Designing a nanobody against a Microvirga DUF6894 domain-containing protein

Target, the DUF6894 domain-containing protein from Microvirga: MVRYYFGIYEGSELVPDEEGSEFDSPEAAVHGAARAAAEIGTSQLVKGDLRDVVIEVRDERRQRVFTVTASMTIERHTPLSLVPHP

Starting nanobody, numbered sequentially along the chain: QVQLQESGGGLVQPGGSLRLSCAASGSDFSDSSFGWYRQAPGKQREQVATIGQFYLRKYADSVKGRFTISRDNAKNTVYLQMNSLKPEDTAVYYCNAFDLYDGGGFSDSWGQGTQVTVSS

Structure prediction before any mutation:
Amino acid sequence: MVRYYFGIYEGSELVPDEEGSEFDSPEAAVHGAARAAAEIGTSQLVKGDLRDVVIEVRDERRQRVFTVTASMTIERHTPLSLVPHP
Amino acid sequence: QVQLQESGGGLVQPGGSLRLSCAASGSDFSDSSFGWYRQAPGKQREQVATIGQFYLRKYADSVKGRFTISRDNAKNTVYLQMNSLKPEDTAVYYCNAFDLYDGGGFSDSWGQGTQVTVSS
């Protein structure tokens, strides 16, 4: 088990993970980060929030080892009323 | 299906504190992500704070440094600690649970809300 830290970006600002989580391998950590990014991104999308979800994975030495990005878009094709924006 | 019950709302003076609780039941709590959202009269619902798997936390700019989201997986409960409350924080606060399934389906569950009123 190796401890990894999943920081999440709010725009250009990193919100750090001070607790960390343990994984059996780097591959398991990347899979966990990807799952989390997909979950956050899907939750945002269904609520009309199209901001990218960017998760930075750091190891026990706090070194950046992976970055996972989930991006969402909505393409408008019809002349309906504009959807309200944040 | 996740059922959510909020508690801890009330009337408080500016500068005061409240702790909101959201009890979850009906699914595996540890696999879900959770959030607090709020809606003031005449305003759209806005994200206040979210907490995911692996304790990934996000906060609205307006509450950073004052509010803290946490989860207790043993008690199936999510908390929002609200400090240094301002009249602008007055709203109905909703707990949200989100689950993404392996097949690409999802669930997006909401509580009934708890009123927070900050006034002198």

All structures and outcomes here are computed predictions, not laboratory measurements.

1. The Phe98Tyr variant looked like a far worse binder than the starting design in the prediction. Phe98, in the binder's CDR3, had packed against Glu39, Thr42 and Ser43 on a target helix. The variant could not be placed reliably, suggesting that this site tolerated even an added hydroxyl poorly. Phe98 was kept.

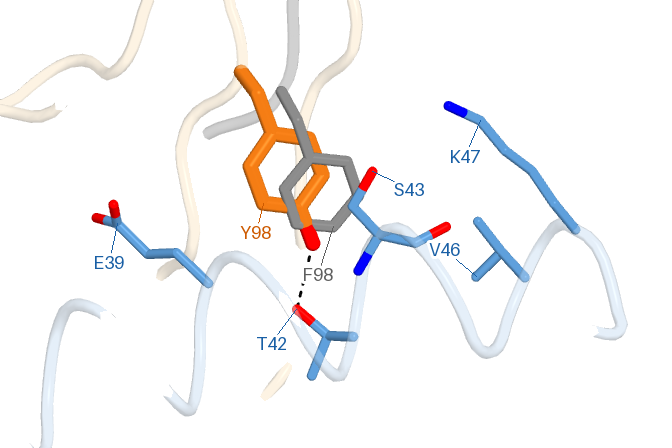
Phe98Tyr beside target Glu39, Thr42 and Ser43, with the old side chain gray, the new one orange and target residues blue. Here and below, any dashes link polar atoms that lie close in one sampled model; some don't hold up in repeat predictions, and the text doesn't count them.

2. Upon Gln53Leu + Arg57Tyr, both in CDR2, the complex was predicted to form more readily. Gln53 had only grazed target Arg35 and Glu39, whereas leucine packed against both and Ala36. Arg57 gave up a salt bridge to target Glu19, and tyrosine merely brushed Ile8, Glu10 and Val15. Nonpolar packing on the helix may have outweighed the lost bridge, though neither mutation was tested alone. Both were carried forward.

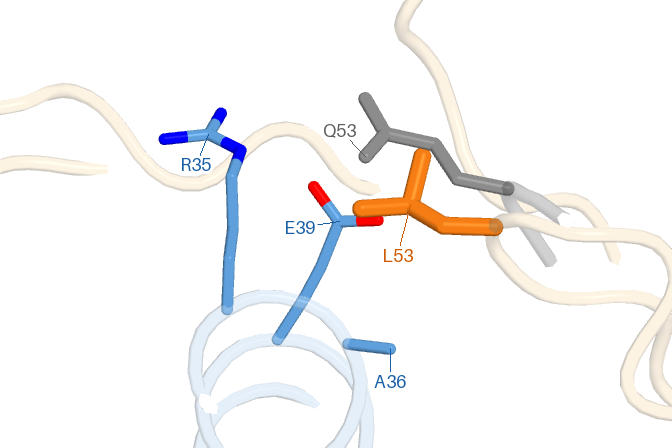
Gln53Leu with target Arg35, Ala36 and Glu39.

3. Following Tyr57Gln + Phe98Ser, the complex showed severely impaired predicted binding, with no dependable pose. Tyr57 had made only slight contact, so losing the Phe98 ring from the target helix was the likelier cause. Neither mutation was kept.

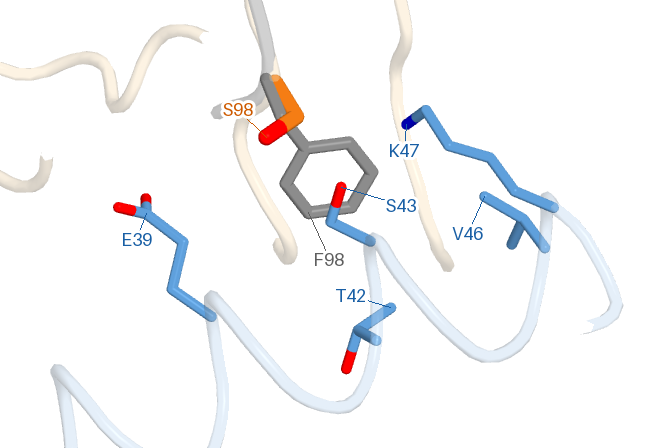
Phe98Ser overlaid on the earlier pose, near target Glu39, Thr42 and Ser43.

4. Against the target, Phe98Thr + Asp99Trp was predicted to perform far worse than the best design so far, and its placement was uncertain. The pair removed an acid lying near target Glu39, but also replaced the ring at 98 with a small polar side chain. Lost packing or the bulky tryptophan could have been responsible, and both mutations were dropped.

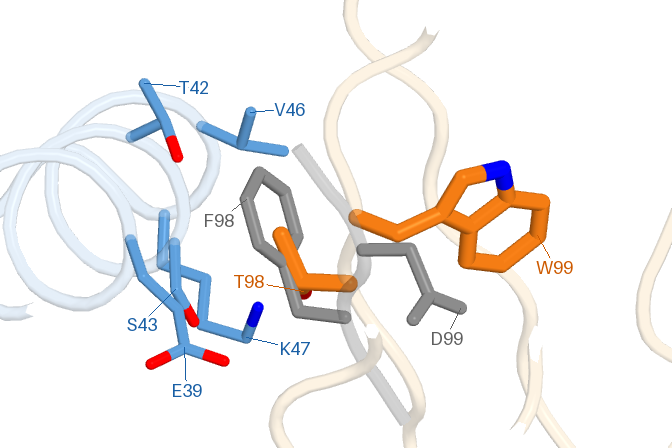
Phe98Thr + Asp99Trp near target Glu39, Thr42 and Ser43.

5. The binder with Tyr59Gln was expected to greatly underperform the best design so far, and no convincing complex emerged. Tyr59, in CDR2, had made a backbone hydrogen bond to Glu10 on a target strand. Glutamine has the same backbone, so that contact did not explain the loss; the ring perhaps supported the binder's local structure. Tyr59 stayed.

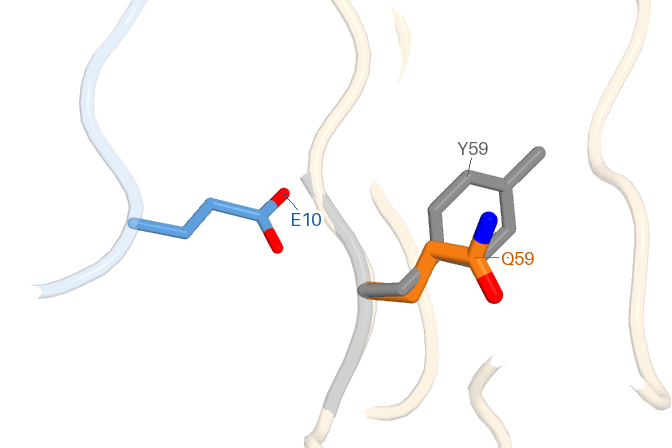
Tyr59Gln overlaid on the earlier pose, with target Glu10.

6. The Asp99Arg variant looked like neither a better nor a worse binder in the model. It removed the like-charge pairing between CDR3 and target Glu39, but arginine made only glancing contact there, and binder Leu53 lost its packing on target Arg35. Reversing the charge brought no net gain and was not adopted.

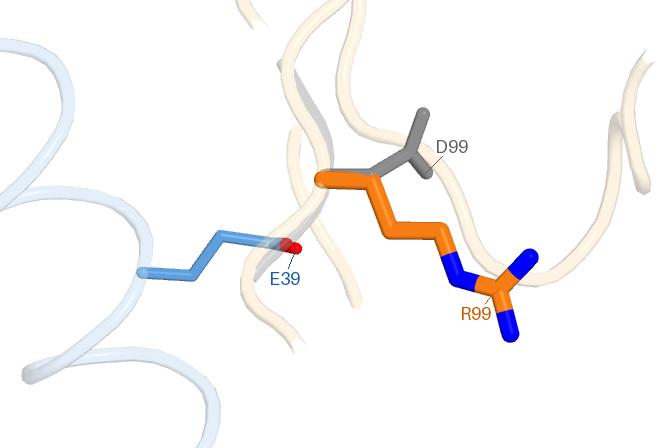
Asp99Arg with target Glu39.

7. Upon Tyr59Lys + Phe98Leu, the complex was predicted to form far less readily and had no well-defined arrangement. Leucine kept position 98 hydrophobic but lacked the flat ring that had rested on the target helix. Both positions had already proved sensitive on their own, so either could have been responsible. The pair was discarded.

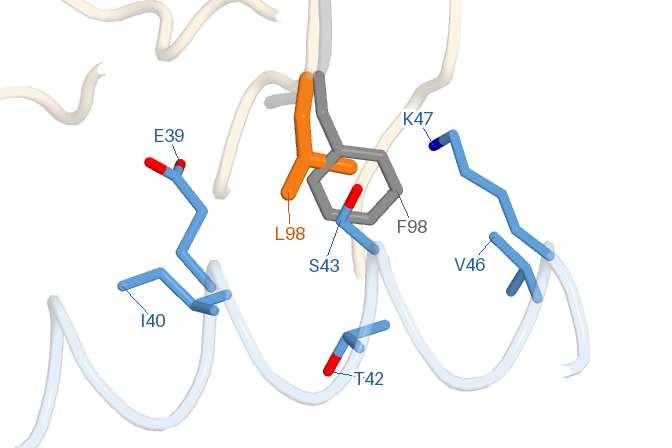
Phe98Leu overlaid on the earlier pose, near target Glu39, Thr42 and Ser43.

8. Following Asp31Tyr + Tyr59Glu + Phe106Asn, modelled binding was greatly impaired, with no trustworthy pose. Asp31 in CDR1 had scarcely reached target Glu39, while Phe106 in CDR3 had packed on Val46, a nonpolar partner poorly suited to asparagine. Losing Tyr59 might also have sufficed. None of the mutations was retained.

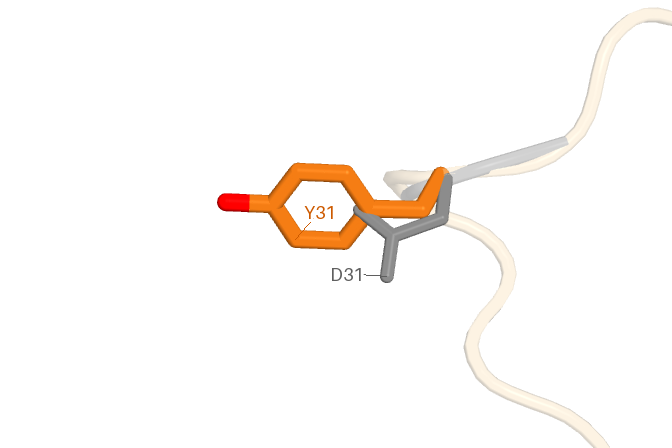
Asp31Tyr overlaid on the earlier pose, with no target residue close enough to draw.

9. Against the target, the Tyr55Asn variant was predicted to perform better than the best design so far. Both residues at this CDR2 position only skimmed Glu19 in a target loop. Elsewhere, binder Asp99 no longer sat in close opposition to target Glu39. That hinted at a subtle repositioning, but the contacts at 55 did not explain the gain. Asn55 was carried forward.

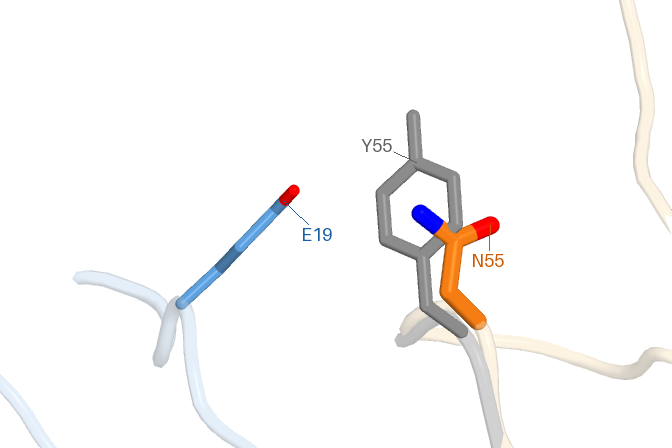
Tyr55Asn with target Glu19.

10. The binder with Leu56Gly was predicted to fall far short of the best design so far and could not be positioned with confidence. Leu56, in CDR2, had packed among target Phe6, Ile8 and Ile55 on the strands and Ile40 on the helix. Glycine probably left this hydrophobic site empty and may have loosened the loop. Leu56 was kept.

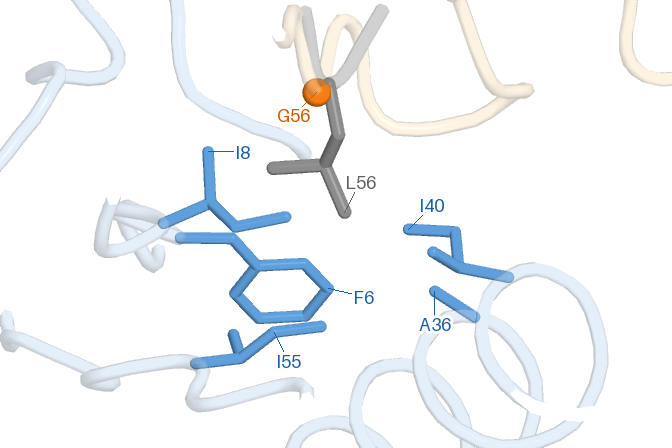
Leu56Gly overlaid on the earlier pose, with target Phe6, Ile8, Ile40 and Ile55.

11. The Tyr57Lys + Asp99Arg + Phe106Tyr variant looked like a better binder in the prediction. Lys57 brushed target Ile8, Glu10 and Val15 as tyrosine had, and Tyr106 preserved the packing on Val46. Arg99 lay near the like-charged target Arg35, and binder Ser33 stopped packing on Glu39. These contacts offered no clear reason for the improvement, and Asp99Arg alone had earlier been neutral. All three mutations were carried forward.

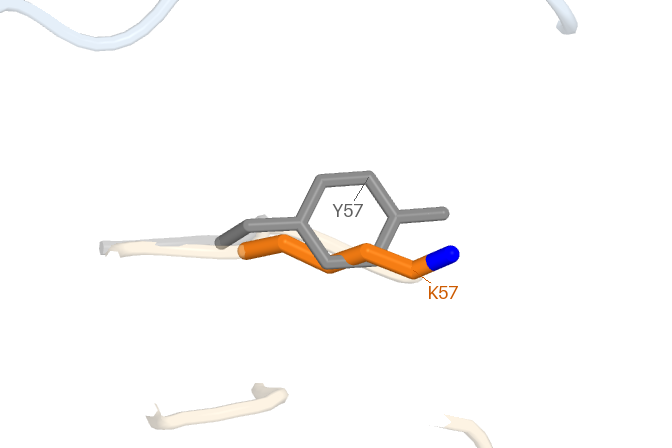
Tyr57Lys, with no target residue close enough to draw.

12. Upon Ser33Tyr, in CDR1, the complex was predicted to form about as readily as before. Serine's hydrogen bond to target Glu39 gave way to packing on Glu39, Ile40 and Ser43. Binder Gln47 gained a hydrogen bond to target Arg51, and Lys58 replaced Lys64 as the salt-bridge partner of target Glu10. However, binder Tyr59 and Leu100 lost their backbone hydrogen bonds to Glu10 and Glu39, respectively. Gains and losses apparently balanced, and Ser33 remained.

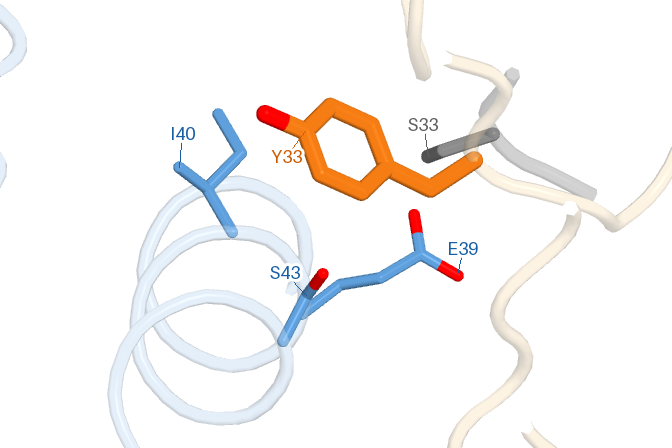
Ser33Tyr with target Glu39, Ile40 and Ser43.

13. Following Ser32Tyr + Lys58Leu, the complex showed improved predicted binding. Neither residue at CDR1 position 32 made sustained target contact. In CDR2, Lys58 had packed on target Ile8 but lay near the positive Arg51; leucine removed that charge and packed on Ile8, Glu10 and Ile40. Binder Tyr106 also gained packing on target Thr42 and Ser43 and a hydrogen bond to Lys47, while Phe98 lost Thr42. Leu58 was the more plausible contributor, though it was not isolated. Both mutations were carried forward.

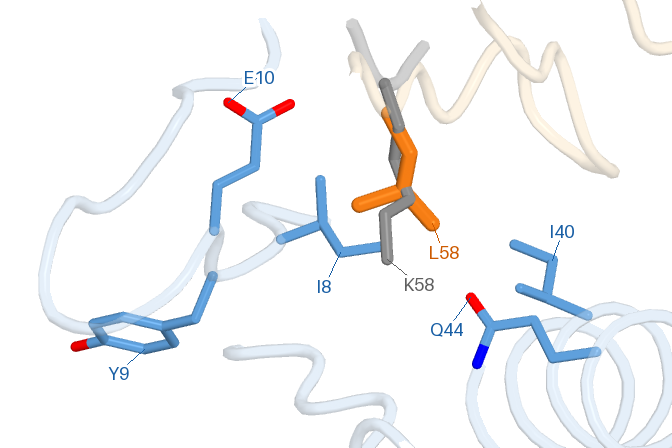
Lys58Leu with target Ile8, Glu10, Ile40 and Gln44.

14. Against the target, Tyr101Asp was predicted to perform on par with the best design so far. This CDR3 tyrosine had only grazed target Arg35, and aspartate formed no lasting contact despite its complementary charge. The position seemed peripheral, and Tyr101 stayed.

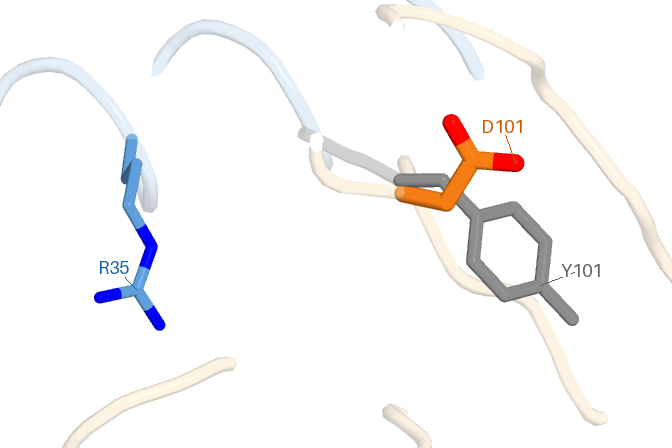
Tyr101Asp with target Arg35.

15. The binder with Leu100Tyr + Asp108Trp was expected to greatly underperform the best design so far, and its pose was unresolved. In CDR3, Leu100 had packed on target Ala38 and Glu39, with backbone hydrogen bonds to Arg35 and Glu39, while Asp108 had formed a salt bridge with Lys47. Tryptophan could not make that bridge, and either larger side chain may have crowded the helix. Neither was kept.

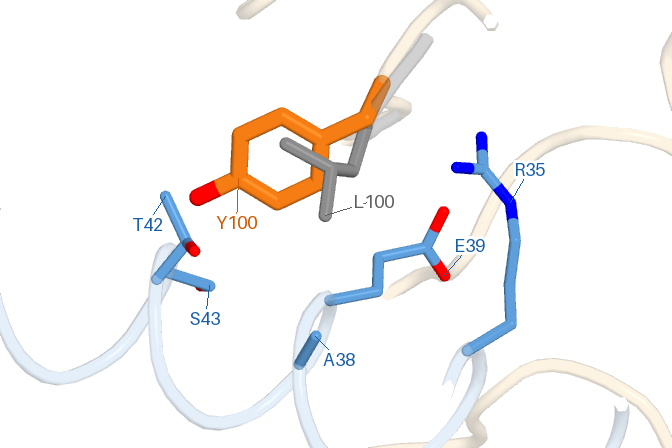
Leu100Tyr overlaid on the earlier pose, near target Arg35, Ala38 and Glu39.

16. The Leu56Met + Leu58Lys variant looked like a worse binder in the model. Met56 retained leucine's contacts with target Phe6, Ile8 and Ile55. Lys58 gained a hydrogen bond to target Gln44, but lost the packing on Ile40 and again placed a positive charge near Arg51. This supported a preference for leucine at 58, although methionine may have contributed. Both leucines were kept.

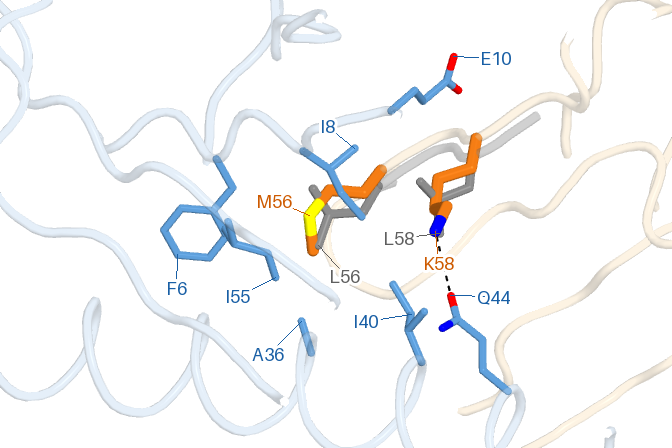
Leu56Met + Leu58Lys with target Phe6, Ile8, Glu10, Ile40, Gln44 and Ile55.

17. Upon Asp28Asn + Asp108Glu, the complex was predicted to form about as readily as before. Position 28 in CDR1 had no persistent target contact with either residue, and Glu108 preserved the salt bridge to target Lys47. The charge at 108 apparently mattered more than its exact reach. The pair was not adopted.

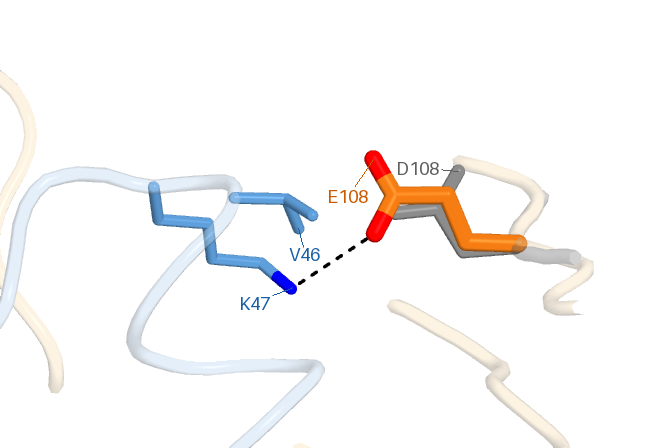
Asp108Glu with target Val46 and Lys47.

The best design overall was variant 13, which differed from the start by Ser32Tyr + Gln53Leu + Tyr55Asn + Arg57Lys + Lys58Leu + Asp99Arg + Phe106Tyr. It was predicted to bind far better than the starting nanobody, with a confidently modelled interface.

Final sequence: QVQLQESGGGLVQPGGSLRLSCAASGSDFSDYSFGWYRQAPGKQREQVATIGLFNLKLYADSVKGRFTISRDNAKNTVYLQMNSLKPEDTAVYYCNAFRLYDGGGYSDSWGQGTQVTVSS

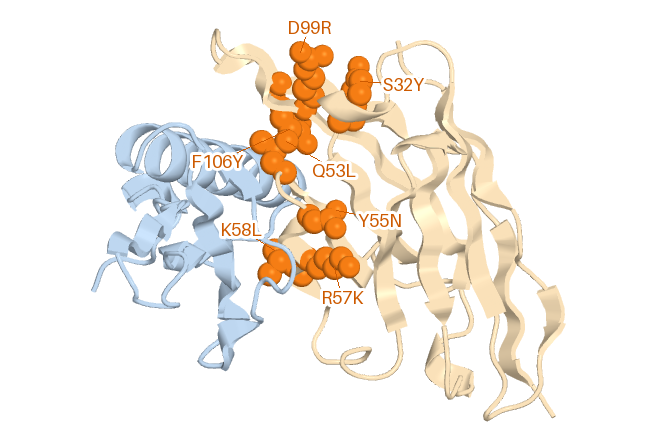
The final complex, with the target pale blue, the binder pale orange and side chains that differ from the start as orange spheres.

The predictions favored a hydrophobic CDR2 spanning the target's strands and helix. Binder Leu53 lay on Arg35, Ala36 and Glu39; Phe54, never varied, on Phe6, Phe23, Gly32 and Ala36; Leu56 on Phe6, Ile8 and Ile55; and Leu58 on Ile8, Glu10 and Ile40. Along the helix, they favored phenylalanine at binder position 98, leucine at 100 and an aromatic ring at 106 against target Val46.

Polar contacts framed this packing. Target Lys47 paired with either acid at binder position 108 and also met binder Tyr37, Asn96, Tyr106 and Trp110. Target Arg35 paired with binder Asp102, Glu39 with Ser33, and Glu10 with Lys64 and the backbone of Tyr59. Binder positions 28, 33, 55, 57, 99 and 101 tolerated change. The predictions argued against replacing Phe98 or Tyr59, removing the side chain at 56, introducing bulky aromatics at 100 and 108 together, and, more tentatively, putting a positive charge at 58 near target Arg51.